Designing a minibinder against a response regulator from the FCB group

The target is a response regulator from the FCB group of bacteria, and the sequence used may be just one domain of the protein.

Target sequence: MLFCRGWKKFSRKRCNKNMGNKIMIIDDEQDVLDYLTTVLQANGYEAMKCKTADQGMEMARKNRPDLICLDIMMPKETGISFYAKLKKTAEFKNVPVVIISGAIQRGEFDFRSYVDDDTIEEPEYYVEKPIVVDEFLNLVASLLSGQKTARDR

The starting binder is a helical miniprotein of 69 residues: SEEERRERVKRIVRRVLEAFAEKFGRGEGEPVEEFFEEVDREDIPVDELNRRAQRLFRRIIREYREANQ

The site on the target has two parts. One is a helical stretch from Gln30 to Asn43, with acidic residues near its start and Tyr35, Thr38 and Val39 along its face. The other is a loop of Pro130, Ile131 and Val132, which leads into a helix carrying Val133, Asp134 and Leu137.

All structures here are generated by models, and all effects on binding are computed from them rather than measured. Each trial makes one or two swaps in the binder and is compared with the parent sequence, meaning the best design so far. The first parent is the starting binder, which the modelling cannot place on the target with confidence.

Trial 1. The V9L and N50Q variant is predicted to bind the target worse. Both swaps lengthen a side chain by one carbon while keeping its character, hydrophobic at position 9 in the binder's first helix and polar at position 50 in its third. Neither design has a reliable placement, so there are no contacts to explain the drop. The parent sequence stays.

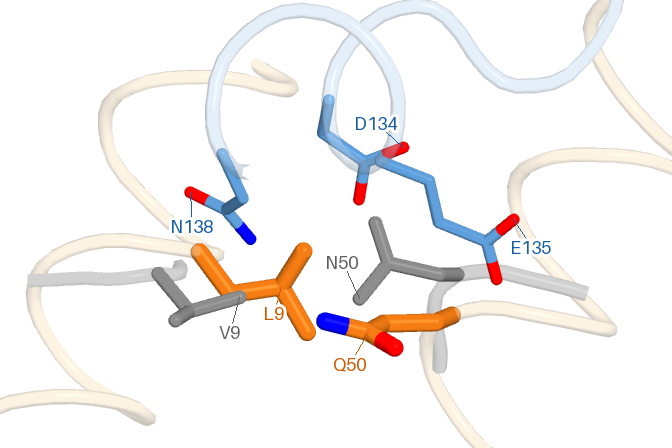
V9L and N50Q near target Asp134, Glu135 and Asn138, with old side chains in gray, new ones in orange and target residues in blue. Dashes in these pictures mark polar contacts in a single prediction; the discussion ignores those that don't recur across predictions.

Trial 2. Consider R15W, which tends to worsen predicted binding. A flexible, positive side chain in the first helix gives way to a large aromatic one. The binder's position remains uncertain, leaving the cause unknown, and the swap is dropped.

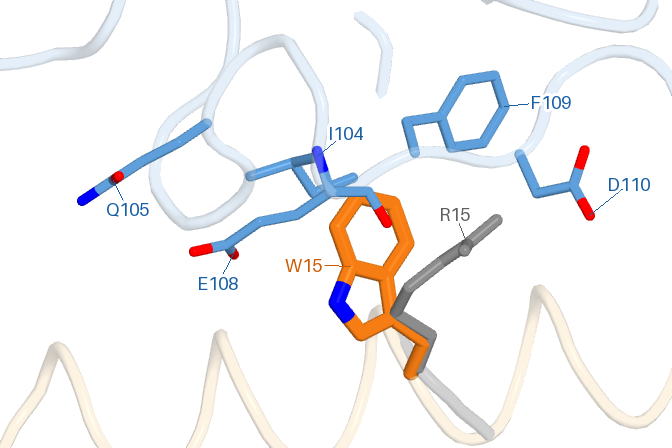
R15W with target Ile104, Gln105, Glu108, Phe109 and Asp110.

Trial 3. With R5E and F24W, predicted affinity goes down. The pair reverses a charge near the start of the first helix and enlarges an aromatic ring farther along it. No dependable complex emerges to show which matters, and neither is kept.

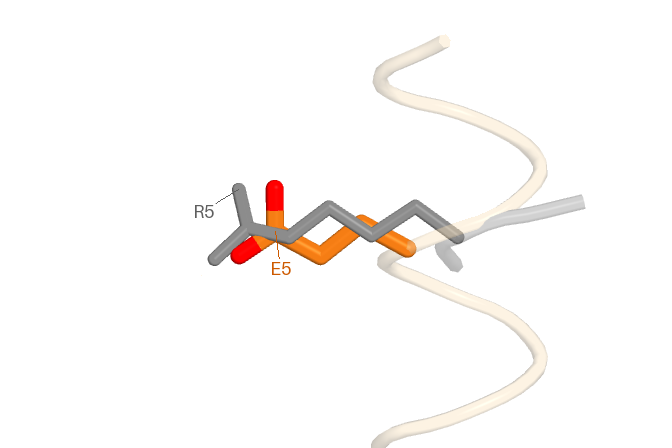
R5E, with no target residue close enough to be drawn.

Trial 4. It would seem that V9H with R51W leaves computed affinity lower. A polar ring replaces a small hydrophobic group in the first helix, and a bulky indole replaces a positive charge in the third. The docking is still too uncertain to interpret, and the parent sequence is unchanged.

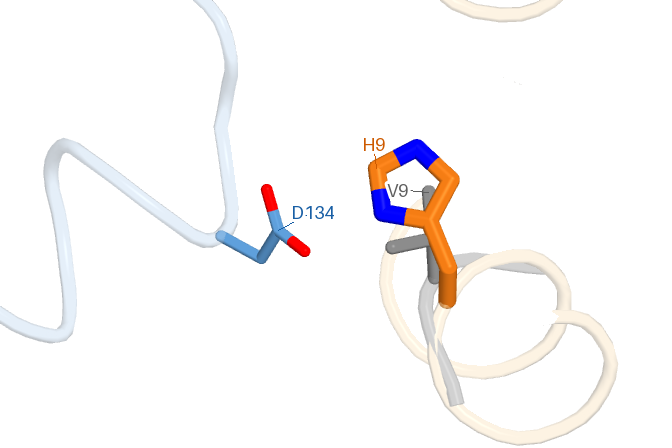
V9H with target Asp134.

Trial 5. The R51Q and F57I variant is compared with the parent sequence, and its modelled binding is judged worse. The third helix loses both a charge and an aromatic ring. Without trustworthy contacts, neither loss can be singled out, and both swaps are discarded.

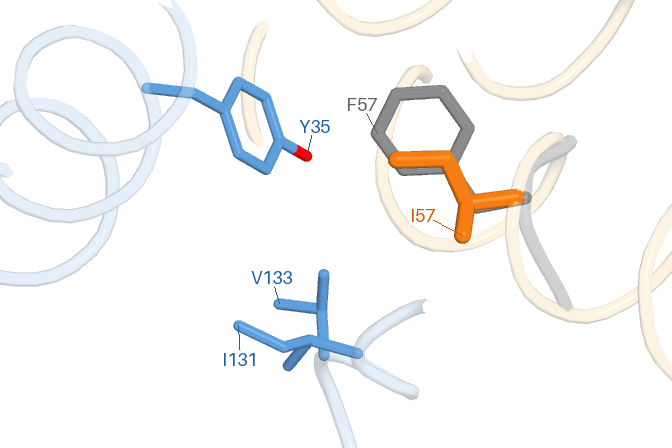
F57I with target Tyr35, Ile131 and Val133.

Trial 6. As far as predicted binding goes, F57V is detrimental. This time the ring is removed alone. Both smaller, branched replacements for binder Phe57 have now fared worse, which hints that its size or flat shape is useful, although no settled interface supports that reading. Phe57 stays.

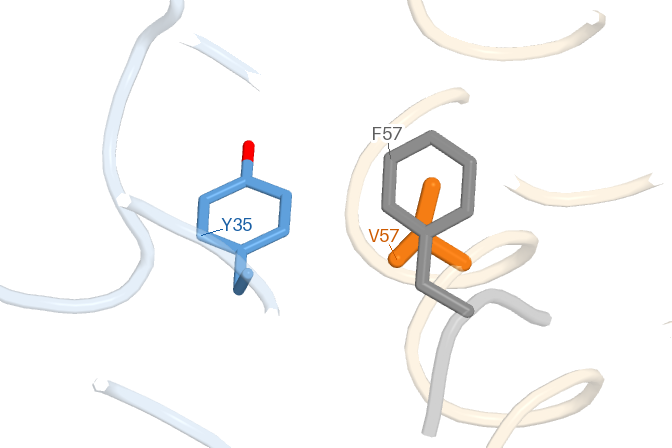
F57V with target Tyr35.

Trial 7. The E22Y and N50A variant is expected to bind the target worse. It trades an acid in the first helix for an aromatic ring and trims an amide in the third to a methyl group. The model again finds no convincing placement, so the result is unexplained and the pair is set aside.

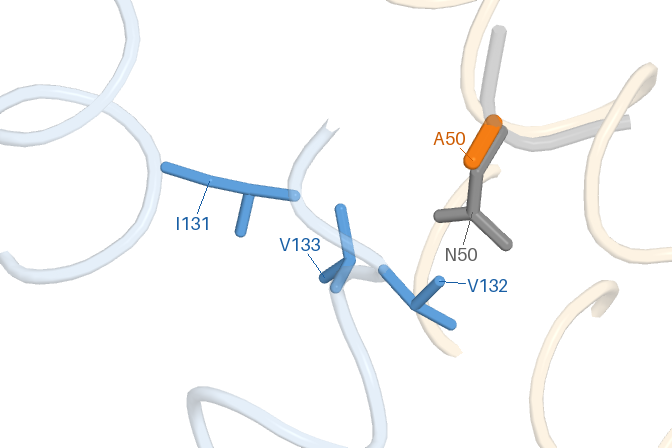
N50A with target Ile131, Val132 and Val133.

Trial 8. Consider R58Y, which greatly improves predicted binding. The binder now takes up a well-defined position, with Tyr58 of its third helix resting against target Asp31 and Tyr35. Arginine might seem the natural partner for an aspartate, but tyrosine offers a broad, rigid face to the target's ring while keeping a polar tip. That fit plausibly anchors the helix. This variant becomes the parent sequence.

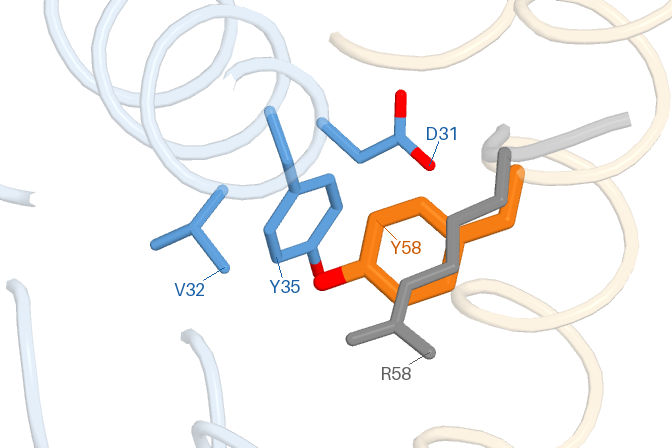
R58Y with target Asp31, Val32 and Tyr35.

Trial 9. With R11H and I12F, predicted affinity falls sharply. In the parent sequence, binder Arg11 makes no lasting contact, whereas Ile12 nestles against target Val133, Asp134 and Leu137. The variant can no longer be placed reliably. A phenyl ring may be too bulky for that patch, though the two swaps are not separated. Neither is retained.

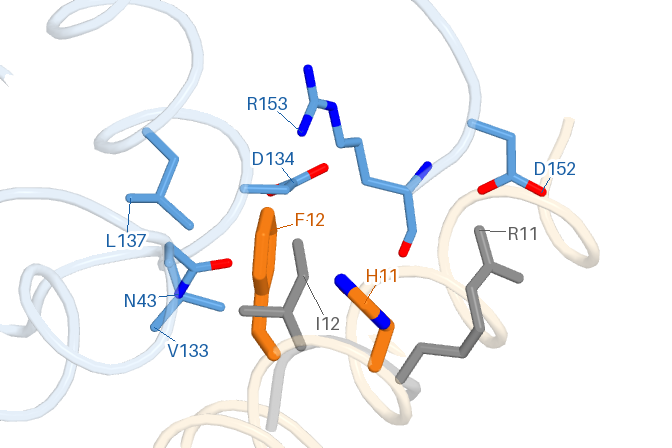
I12F and R11H with target Asn43, Val133, Asp134 and Leu137.

Trial 10. It would seem that R11N with R15E leaves computed affinity lower. Position 11 stays clear of the target with either side chain. Binder Arg15 lies against target Ala42 and hydrogen-bonds to Asn43, while the shorter, negative Glu15 only grazes Ala42. The lost bond is a likely contributor, although the pair also removes two positive charges facing a site with several acids. The parent sequence stands.

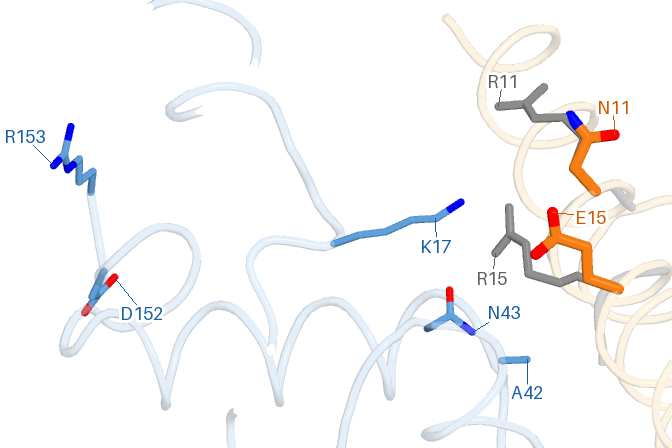
R15E and R11N with target Lys17, Ala42 and Asn43.

Trial 11. The R51Y variant is set against the parent sequence, and its modelled binding is judged about equivalent. Binder Arg51 just brushes target Pro130, and tyrosine does the same. The swap that paid off at position 58 apparently has little to lie against at this edge of the interface, and it is not adopted.

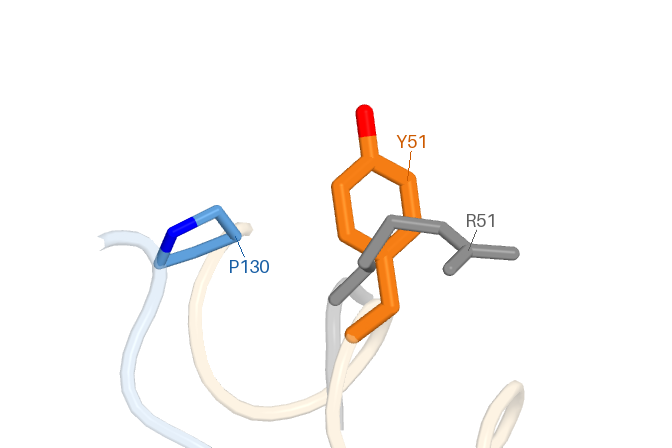
R51Y with target Pro130.

Trial 12. As far as predicted binding goes, V13W is detrimental. Binder Val13, in the first helix, makes only glancing contact with target Val133, while tryptophan presses on both Val133 and Tyr35. In exchange, binder Asn50 comes off target Val132, and binder Gln54 loses its hydrogen bond to the backbone of Ile131. The large ring seems to win local contact by pushing the third helix away from the target's loop. Val13 stays.

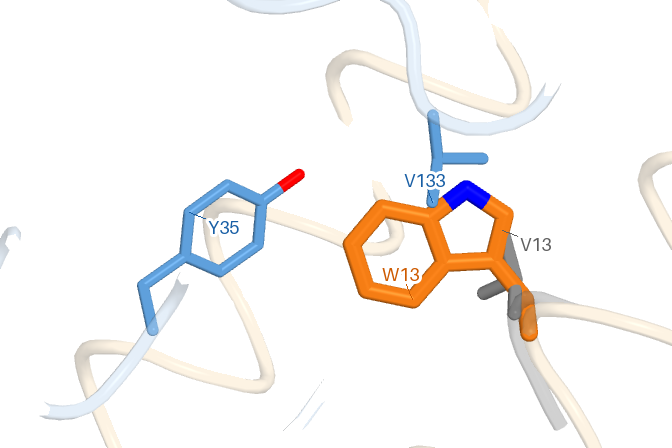
V13W with target Tyr35 and Val133.

Trial 13. The N50W variant is predicted to bind the target far worse. Binder Asn50 sits against target Val132 and hydrogen-bonds to the backbone of Val133, a job well suited to a small amide. With tryptophan, the binder has no reliable placement at all, probably because there is little room so near the target's main chain. The swap is rejected.

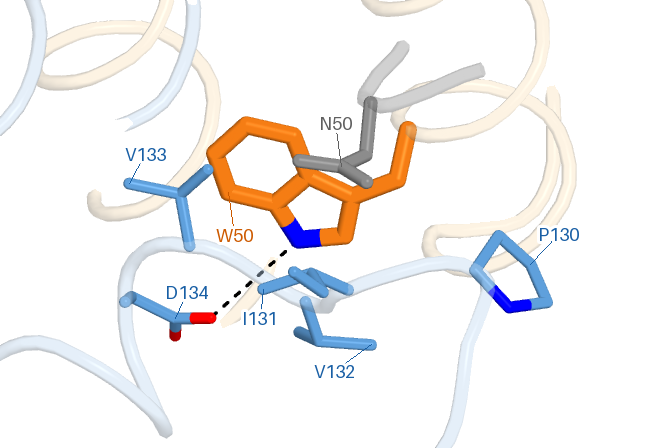
N50W with target Pro130, Ile131, Val132, Val133 and Asp134.

Trial 14. Consider I12L with A21L, a pair that greatly improves predicted binding. Binder Leu12 meets the same target residues as isoleucine, Val133, Asp134 and Leu137, and position 21 has no steady contact before or after. The changes appear elsewhere. Binder Phe20 gains packing on target Tyr35 and Val39, and binder Lys23 gains a hydrogen bond to Thr38. Meanwhile binder Arg15 leaves target Ala42, and Asn50 and Gln54 give up their bonds to the target's backbone. Leucine branches farther from the main chain than isoleucine and favors helices, so Leu12 may reseat the first helix, while Leu21 may support the binder's own fold. Neither is tested alone, so the credit belongs to the pair. Both join Tyr58 in the new parent sequence.

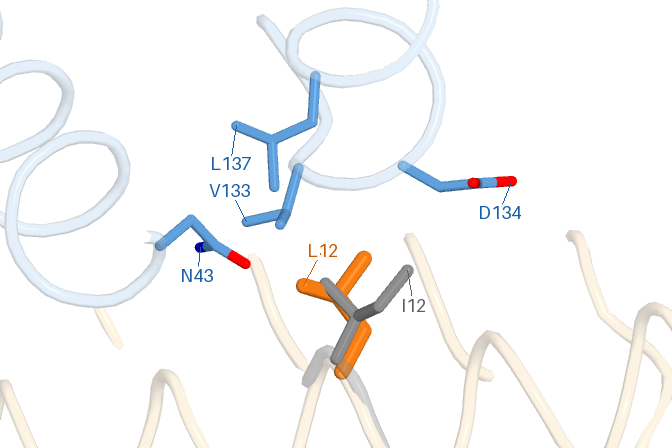
I12L with target Asn43, Val133, Asp134 and Leu137.

Trial 15. With R15T and V16I, predicted affinity drops steeply. Binder Thr15 loses arginine's hydrogen bond to target Asn43 and scarcely reaches Ala42. Next to it, Ile16 keeps valine's contact with target Val133 and adds Val39, but binder Phe57 comes away from Val133. A new salt bridge from binder Arg5 to target Glu135 and a restored bond from binder Asn50 to the Val133 backbone do not compensate. This trial cannot apportion the loss, and neither swap is carried forward.

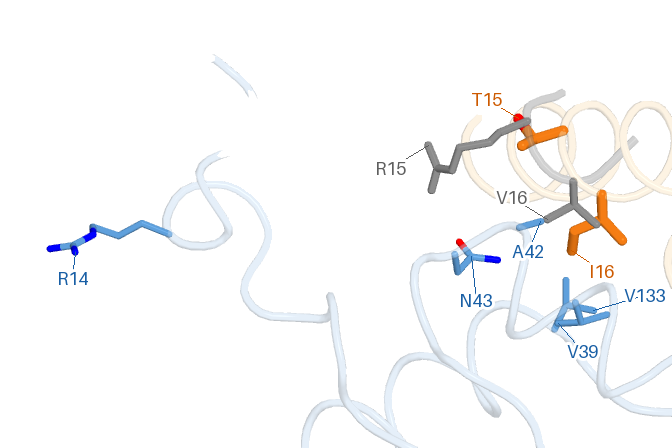
V16I and R15T with target Val39, Ala42, Asn43 and Val133.

Trial 16. It would seem that L12S with F24R leaves computed affinity much lower. In the parent sequence, binder Leu12 covers target Val133, Asp134 and Leu137, and Phe24 leans on Asp34 and Thr38. With a small polar group at one position and a charge at the other, the complex is no longer well defined. Removing hydrophobic support at both ends of the helix's contact face is the likely cause, with each swap's share unknown. Both are dropped.

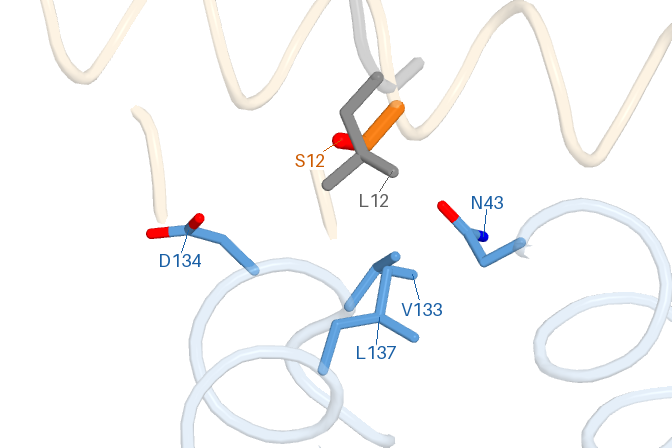
L12S with target Asn43, Val133, Asp134 and Leu137.

Trial 17. The Q54L variant is weighed against the parent sequence, and its modelled binding is judged much the same. Binder Gln54, in the third helix, lightly touches target Tyr35, Pro130, Ile131 and Val132. Leucine fits more closely against the first three, as suits their nonpolar surfaces, but the contacts do not explain why this brings no gain. Gln54 remains.

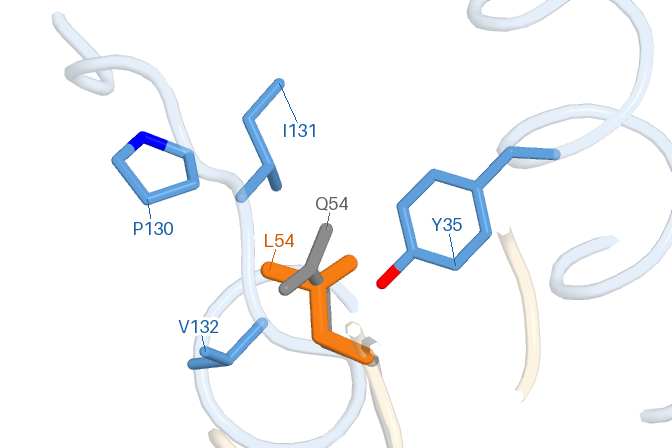
Q54L with target Tyr35, Pro130, Ile131 and Val132.

Trial 18. As far as predicted binding goes, A19L with E22K is strongly detrimental. Binder Ala19 only skims target Thr38 and Ala42, whereas leucine pushes against both and Gln41. Position 22 stays off the target. Binder Arg5, Arg15 and Val16 pick up contacts with target Glu135, the Ala42 backbone and Thr38, respectively. However, binder Phe20 loses target Tyr35 and Val39, and Phe24 loses Thr38. Leu19 may act as a wedge that lifts these rings, though an effect of the charge reversal cannot be excluded. The parent sequence is kept.

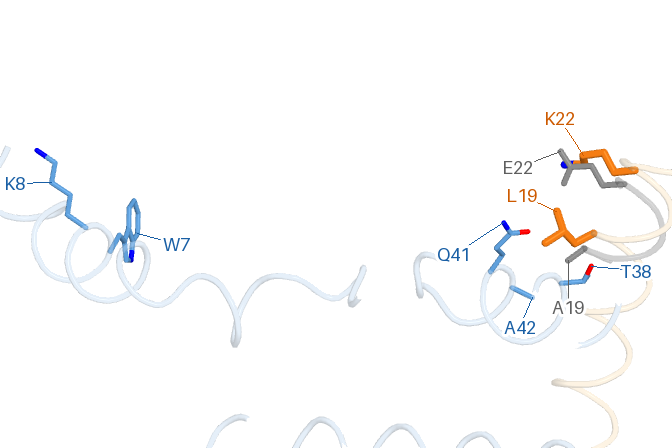
A19L and E22K with target Thr38, Gln41 and Ala42.

Trial 19. The V16I variant is predicted to bind the target far worse. As in trial 15, binder Ile16 reaches target Val39 as well as Val133. Binder Phe20 then loses Val39, and Phe57 loses Val133. Binder Arg5 gains the salt bridge to Glu135, and Asn50 and Gln54 regain their bonds to the target's backbone, yet these fall short. One extra carbon appears to crowd two aromatic rings off their partners. This swap could account for trial 15 by itself, leaving the effect of R15T unresolved. It is not kept.

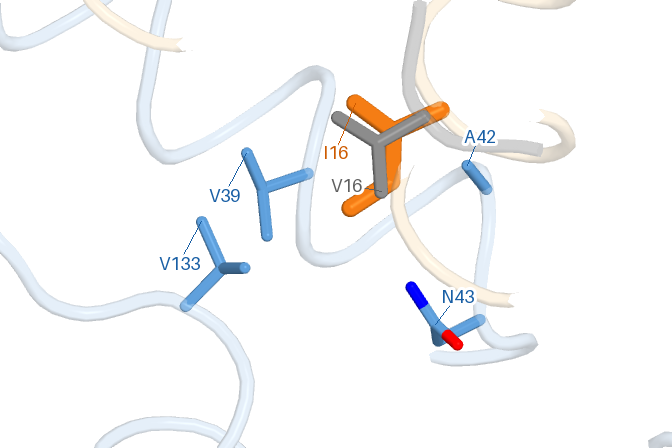
V16I with target Val39, Ala42, Asn43 and Val133.

The best design overall is that of trial 14, carrying I12L, A21L and R58Y. It has a confidently modelled interface and is predicted to bind far better than the starting binder.

Final sequence: SEEERRERVKRLVRRVLEAFLEKFGRGEGEPVEEFFEEVDREDIPVDELNRRAQRLFYRIIREYREANQ

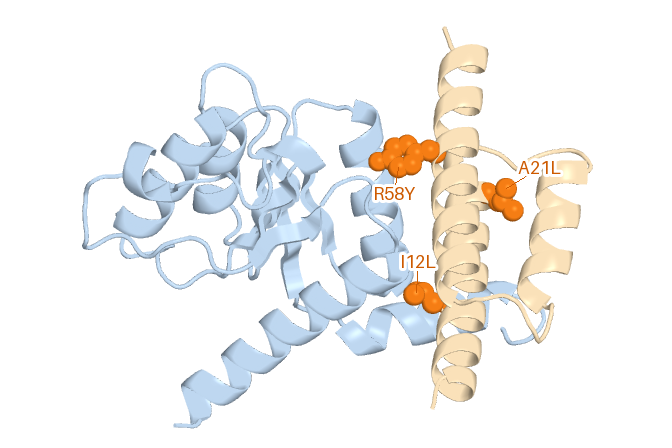
The final complex, with the target in pale blue, the binder in pale orange and the side chains that differ from the start as orange spheres.

The predictions favor a binder that lays two helices over target Tyr35 and Val133. Aromatic side chains carry much of this contact, with binder Phe20, Phe57 and Tyr58 gathered around Tyr35, helped by Ile61, and Phe24 resting on Asp34 and Thr38. Tyr58 is the only gain traced to a single swap. Near Val133, the models prefer aliphatic side chains of modest size, namely leucine at position 12, in company with Leu21, and valine at 13 and 16. Asn50 suits the tight approach to Val132.

Around this core, the favored design places long, positive side chains against the target's polar rim. Binder Arg5 pairs with Asp134, and Arg65 with Asp31 and Asp34. Arg15 hydrogen-bonds to Asn43, and Lys23 to Thr38 and Gln41, despite the nearby like charge of target Lys49. Positions 51 and 54 accept the replacements tried singly there without benefit.

The predictions argue against added bulk at binder positions 13, 16 and 50, and, on the weaker evidence of paired swaps, against a ring or a small polar residue at 12 and a larger residue at 19. They also suggest that extra salt bridges and hydrogen bonds are a poor trade when the aromatic core loses its packing.